# Editing a minibinder against an Algoriphagus SpoIIAA-like protein

A tryptophan sits among leucines on one helix of our target, a SpoIIAA-like protein from Algoriphagus, offering a broad aromatic face to a partner.

Target sequence: MEVNYSQEKGLISYVINGEITVDDMRQLQEARNQLATISALKVLAIVTSFKGYKSFKAMKDALLGDWRMLPRLSKYAMLTDSTWLRALIFILNLLVLKSELKAFPLRDRKLADRWLE

Starting binder: EEEEEEEKEEKEEEELIILLAEIAYSNGKFNPAAFVVVVIVIAILRRARLRRRRRRRRRRRRR

Predicted structure:
Amino acid sequence: MEVNYSQEKGLISYVINGEITVDDMRQLQEARNQLATISALKVLAIVTSFKGYKSFKAMKDALLGDWRMLPRLSKYAMLTDSTWLRALIFILNLLVLKSELKAFPLRDRKLADRWLE
Amino acid sequence: EEEEEEEKEEKEEEELIILLAEIAYSNGKFNPAAFVVVVIVIAILRRARLRRRRRRRRRRRRR
Repeated sequence: MEVNYSQEKGLISYVINGEITVDDMRQLQEARNQLATISALKVLAIVTSFKGYKSFKAMKDALLGDWRMLPRLSKYAMLTDSTWLRALIFILNLLVLKSELKAFPLRDRKLADRWLE
Repeated sequence: EEEEEEEKEEKEEEELIILLAEIAYSNGKFNPAAFVVVVIVIAILRRARLRRRRRRRRRRRRR
């Protein structure tokens, strides 16, 4: 999985293409650890394809990692052309307090980048 | 005292998240419909945690 982070922007970005593995979750957690001092964290998830999780451990690590990050999350942008993922992000935005979540089509990367600023 | 109670809550919440993951991954296969339900339940748990901590801060102020 491609994972990038910026201390200056307080931003983690990553690309999901296919199934998520335990190694993918380890890489993401390392990026979160590098930004451990950021209290208003921003995330850009680029989802070209999501085919679920390769194992139970990958899913467990993903859910726990997200749960532990939520108190520090200020903005979460998801780039995806998937209608059901966009609907899910819309619902989560209504339920999750103190954080903003928004989905964008894959072609609107620049809009997502500006929204995260 | 309050910090110990919050740590207990976090541990119990994380144990519930693990159980929810087990349900969504039953039979060793990823279930997309169950995954959607689990993610929504987790969002609700987050709201409930914030509500409980707000009430606890109110009680402390009254003392």

That tryptophan is the target's Trp67, and both helices of the 63-residue binder touch it. All structures and binding effects here come from computation and are not experimental results. Each variant is built on and compared with the baseline, the best design so far.

## I17V

Does one carbon matter in the binder's first helix? I17V underperforms in silico. Valine still touches the target's Leu63, Leu64 and Trp67, but may fill the space between them less snugly.

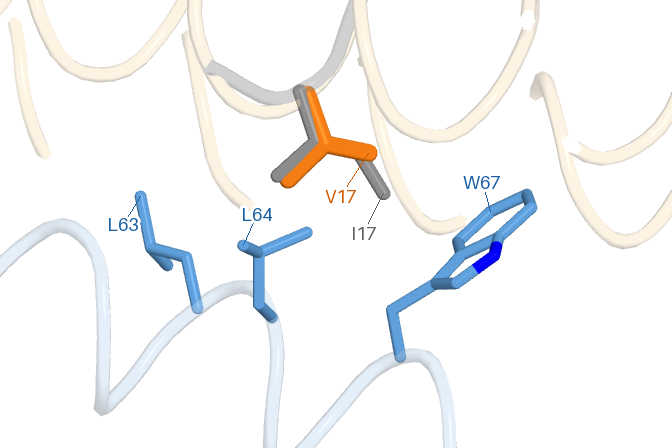
I17V beside target Leu63, Leu64 and Trp67, with the old side chain gray, the new one orange and target residues blue. The close-ups each come from a single predicted structure, whose polar contacts are dashed; the discussion ignores those that don't recur across predictions.

## F30N and R47F

What if the binder's loop loses a ring and its second helix gains one? F30N with R47F is predicted to bind far worse. Phe30 lay against target Phe50, Gly52, Tyr53 and Met59, while Arg47 hydrogen-bonded to the backbone of target Leu95. The variant cannot be placed reliably, and either loss could be responsible.

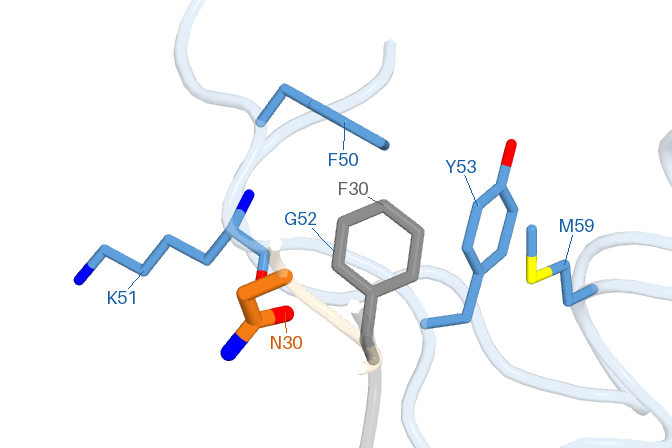
F30N near target Phe50, Tyr53 and Met59.

## A43K

How does lysine fare midway along the second helix? A43K is computed to be highly unfavorable. Ala43 rested against target Leu95. The new binding geometry is uncertain, but a long, charged side chain probably fits this nonpolar spot poorly.

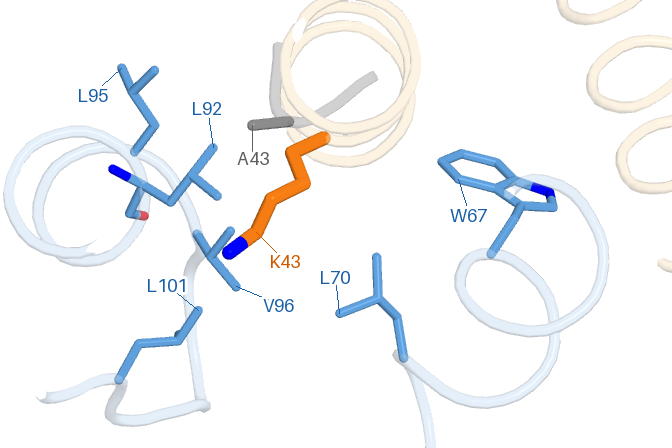
A43K laid onto the baseline's pose, near target Trp67, Leu92 and Leu95.

## F35E and R49M

What happens when that helix takes F35E and R49M together? The pair is predicted to be strongly deleterious, with no dependable placement. Phe35 met target Phe50, Tyr53 and Met59, and Arg49 touched target Trp67. Burying a carboxylate is a plausible cost, though the edits are not separated.

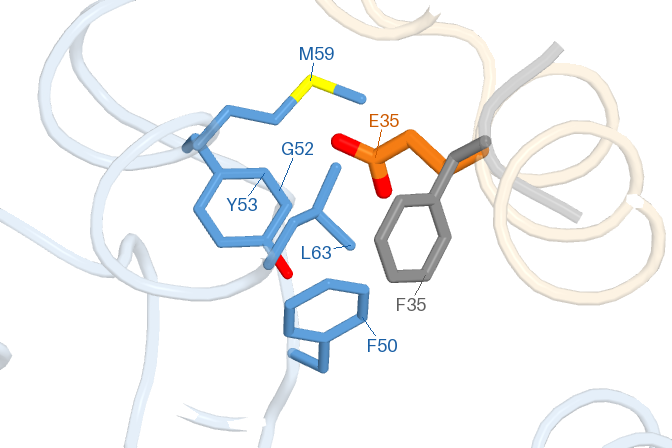
F35E among target Phe50, Tyr53 and Met59.

## I42A

What does trimming a second-helix isoleucine do? I42A is predicted to bind more weakly. Ile42 spanned target Leu63 and Trp67, whereas alanine reaches only the tryptophan, suggesting lost hydrophobic packing. The binder's Leu45 and Arg49 also lose touch with that ring.

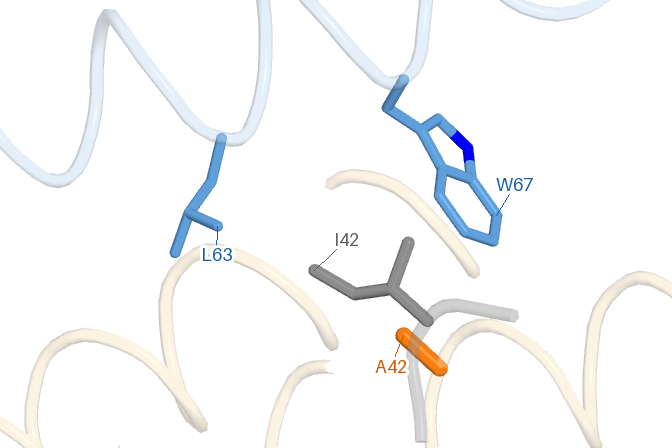
I42A beside target Leu63 and Trp67.

## R49Y

Would a ring suit binder position 49? R49Y is computed to be unfavorable. Arginine lay against target Trp67, an arrangement that can favor a cation, but the tyrosine variant's placement is too uncertain to show what changes.

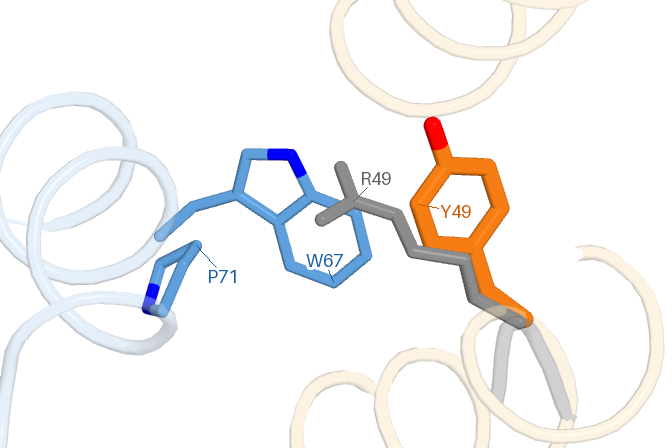
R49Y near target Trp67 and Pro71.

## E22F and R49I

What if two charged residues turn hydrophobic? E22F with R49I is predicted to be neutral, so the baseline stands. Phe22 keeps the contact with target Phe56, and Ile49 the one with target Trp67. A positive charge at position 49 therefore seems dispensable, at least in this pairing.

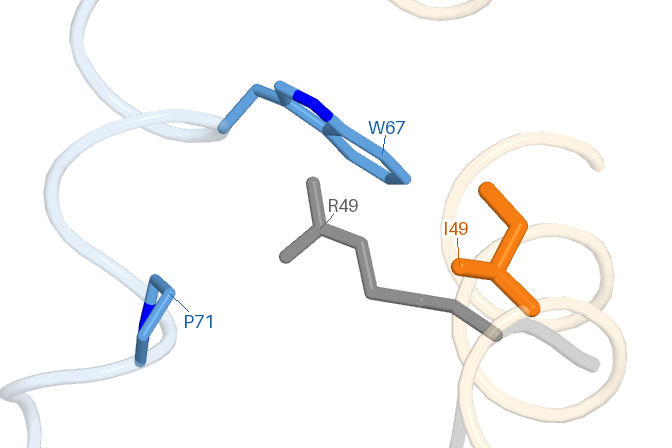
R49I near target Trp67 and Pro71.

## I17L and A21Y

How does the first helix respond to I17L and A21Y? This variant underperforms badly in silico, and its position is unresolved. Ile17 touched target Leu63, Leu64 and Trp67, and Ala21 touched target Phe56. Tyrosine may crowd the interface, or leucine's different branching may fit poorly.

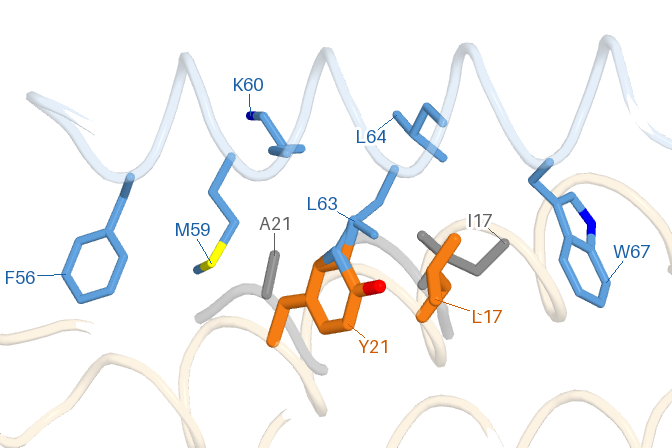
I17L and A21Y facing target Phe56, Leu63, Leu64 and Trp67.

## R47D and L50F

What about R47D and L50F, farther along the second helix? Together they are predicted to bind worse. Asp47 still touches target Leu97 but lacks arginine's hydrogen bond to the Leu95 backbone, while binder position 50 shifts from target Leu97 to Lys98. Either change may contribute.

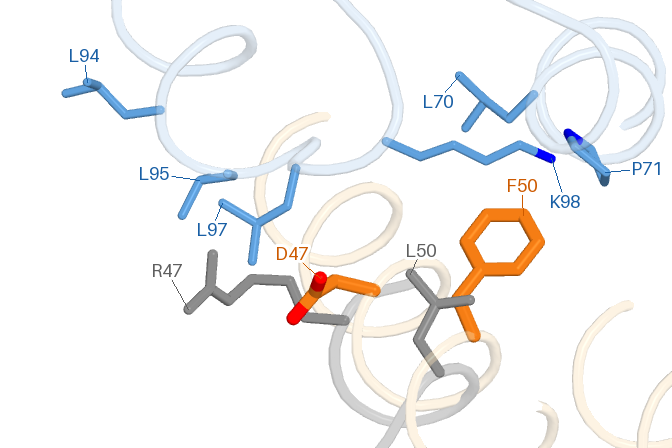
R47D and L50F near target Leu95, Leu97 and Lys98.

## F30W and F35I

Can other hydrophobic residues stand in for the binder's phenylalanines? F30W with F35I is predicted to bind much more weakly, and no trustworthy arrangement emerges. Both original rings met target Phe50, Tyr53 and Met59, which suggests that this patch selects for shape as well as hydrophobicity.

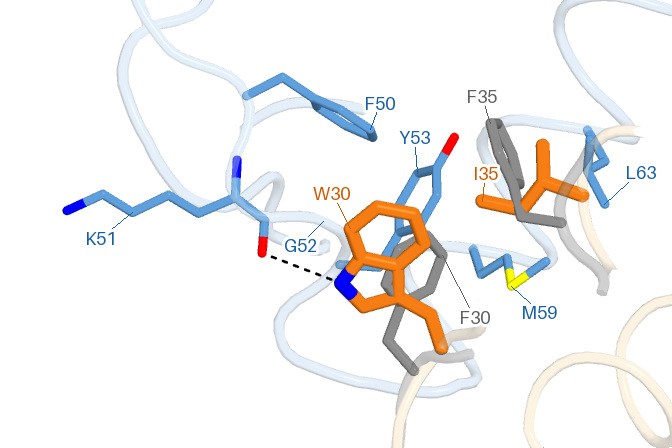
F30W and F35I beside target Phe50, Tyr53 and Met59.

## E13F

What does a ring do at binder position 13? E13F performs about like the baseline in silico and is not kept. Phenylalanine touches target Trp67, as glutamate did. The binder's Glu10 gains a hydrogen bond to that tryptophan, while its Tyr25 loses those to the backbone of target Lys54 and Ser55, perhaps an even trade.

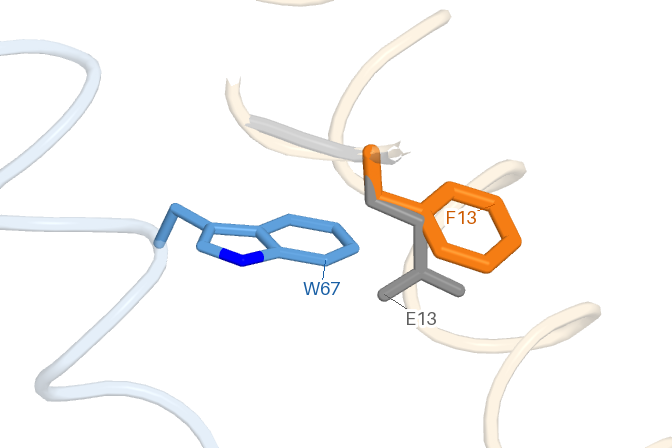
E13F beside target Trp67.

## V39R and I40T

What if two second-helix neighbors become polar? V39R with I40T is predicted to be deleterious. Val39 touched target Leu92, and Ile40 target Ile91. Polar groups probably suit these aliphatic partners poorly, though the new contacts cannot be read reliably.

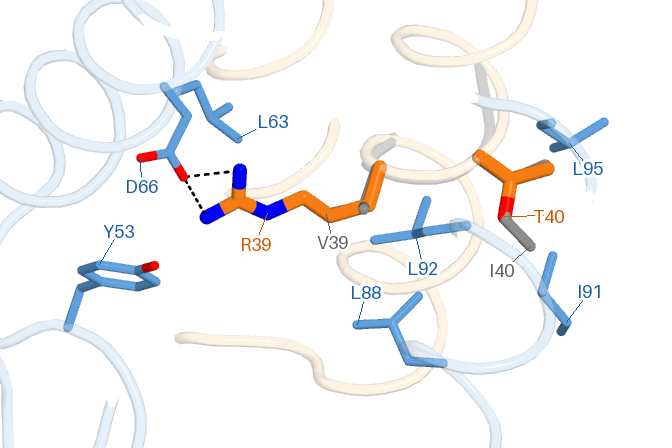
V39R and I40T near target Leu88, Ile91 and Leu92.

## I18V

Does one carbon matter at binder position 18? I18V is predicted to be neutral, leaving the baseline in place. Valine retains the contacts with target Lys60 and Leu64, so the extra carbon seems to add little.

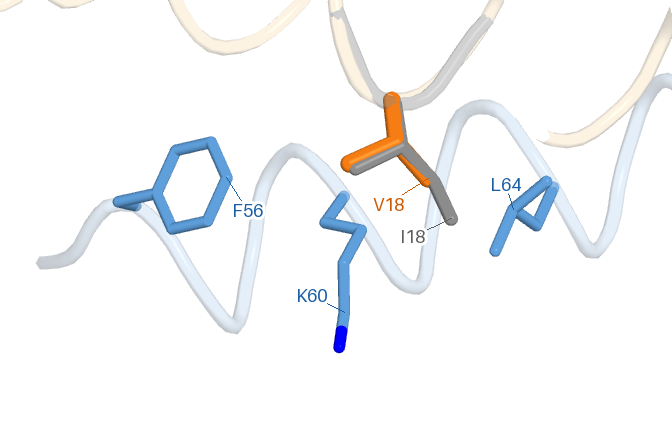
I18V beside target Lys60 and Leu64.

## R46Y

Would a ring suit binder position 46? R46Y is predicted to bind far more tightly and becomes the baseline. On the second helix, tyrosine keeps arginine's contacts with target Trp67, Leu70 and Pro71 and also reaches Val96. A rigid, uncharged ring plausibly matches this nonpolar patch better than a flexible cation. The gain comes even though binder Arg47 loses its backbone hydrogen bond and binder Leu50 parts from target Leu97.

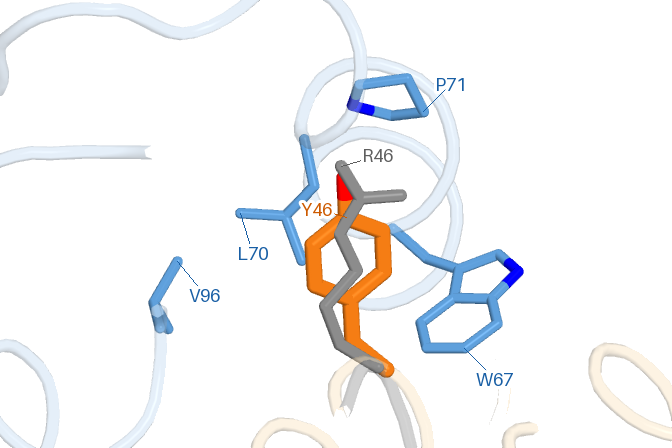
R46Y among target Trp67, Leu70, Pro71 and Val96.

## E1S and V36A

What do smaller residues do at the binder's tip and early in its second helix? E1S with V36A outperforms the baseline in silico, and both edits are carried forward. Position 1 has no lasting target contact before or after. Val36 lay against target Trp84, whereas alanine only grazes target Leu88, and the binder's Pro32 and Phe35 now meet Trp84. The helix may settle closer, but neither edit is tested alone.

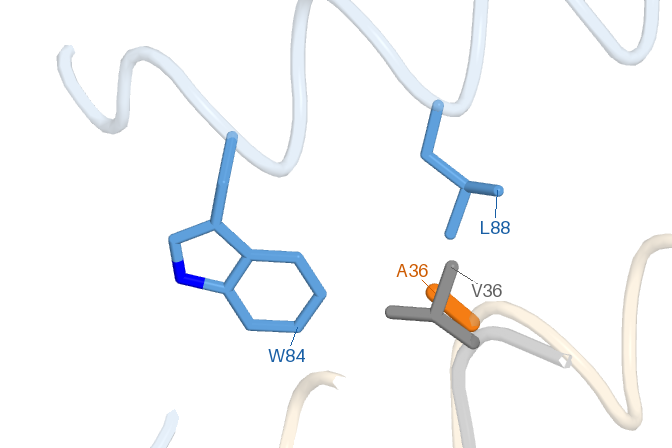
V36A near target Trp84 and Leu88.

## I18V

How does I18V behave on this baseline? Predicted binding is essentially unchanged, and the edit is left out. Either side chain reaches target Lys60 and Leu64, consistent with a tolerant position.

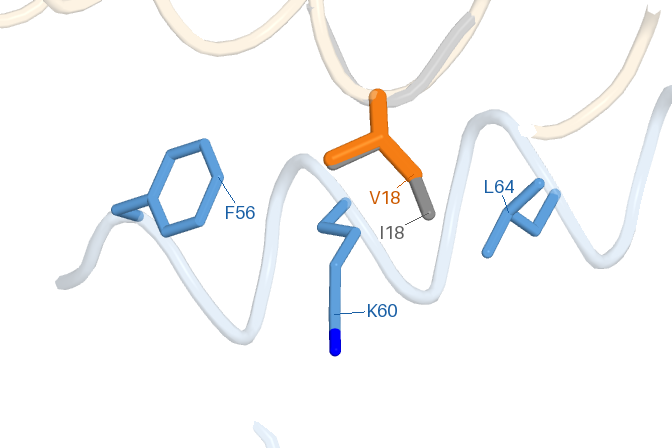
I18V near target Phe56, Lys60 and Leu64.

## I17V and L45E

What follows from pairing I17V with L45E? The combination is computed to be unfavorable. Val17 keeps isoleucine's partners, and Glu45 touches target Trp67 as leucine did, but binder Arg47 loses a regained hydrogen bond to target Leu95. Since I17V alone underperforms on the starting design, the glutamate's share is unclear.

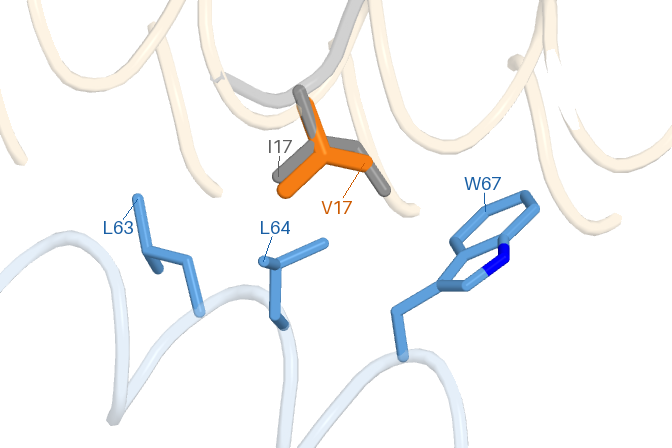
I17V beside target Leu63, Leu64 and Trp67.

## E13A

And alanine at binder position 13? E13A is predicted to bind worse. Alanine still touches target Trp67, while binder Tyr25 loses contact with target Met59. Glutamate and phenylalanine fare alike here, so covering the tryptophan may matter more than charge.

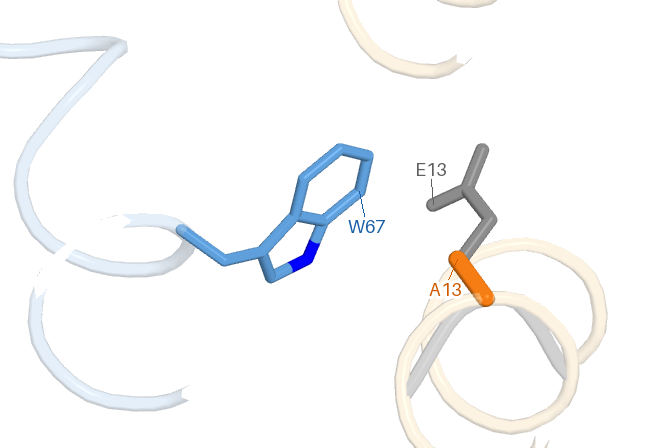
E13A beside target Trp67.

## The design with E1S, V36A and R46Y

The best design carries these three edits and is predicted to bind far better than the start, with a confidently modelled interface.

Final binder: SEEEEEEKEEKEEEELIILLAEIAYSNGKFNPAAFAVVVIVIAILYRARLRRRRRRRRRRRRR

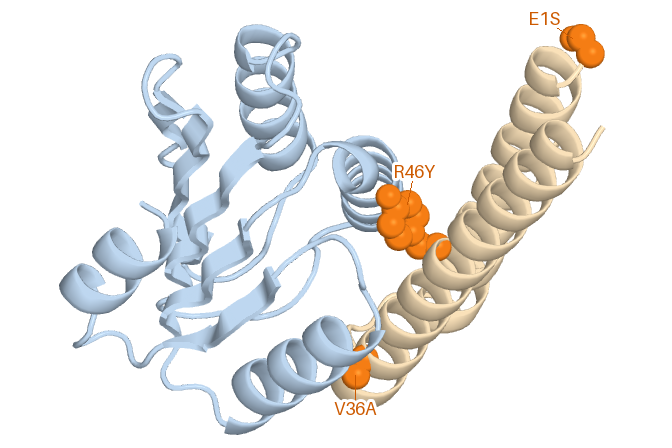
The final complex, with the target pale blue, the binder pale orange and the E1S, V36A and R46Y side chains as orange spheres.

What, then, does this target want? The predictions favor surrounding its Trp67 and nearby leucines with well-fitted binder side chains: tyrosine at 46, isoleucines at 17 and 42, and something larger than alanine at 13. Around target Phe50, Tyr53 and Met59, they favor keeping the binder's Phe30 and Phe35, although these are only edited in pairs of changes. The binder's Tyr25 and Arg47 add modelled hydrogen bonds to the target backbone.

Along the target helix running from Trp84 to Leu95, the favored binder face is compact and nonpolar, with Val39, Ile40, Ala43 and probably Ala36. Binder positions 18 and 22 appear more forgiving, and 49 accepts isoleucine alongside E22F but disfavors tyrosine. The predictions argue against a long, charged residue at 43 and, less directly, against charge at 35 or 39 and bulk at 21.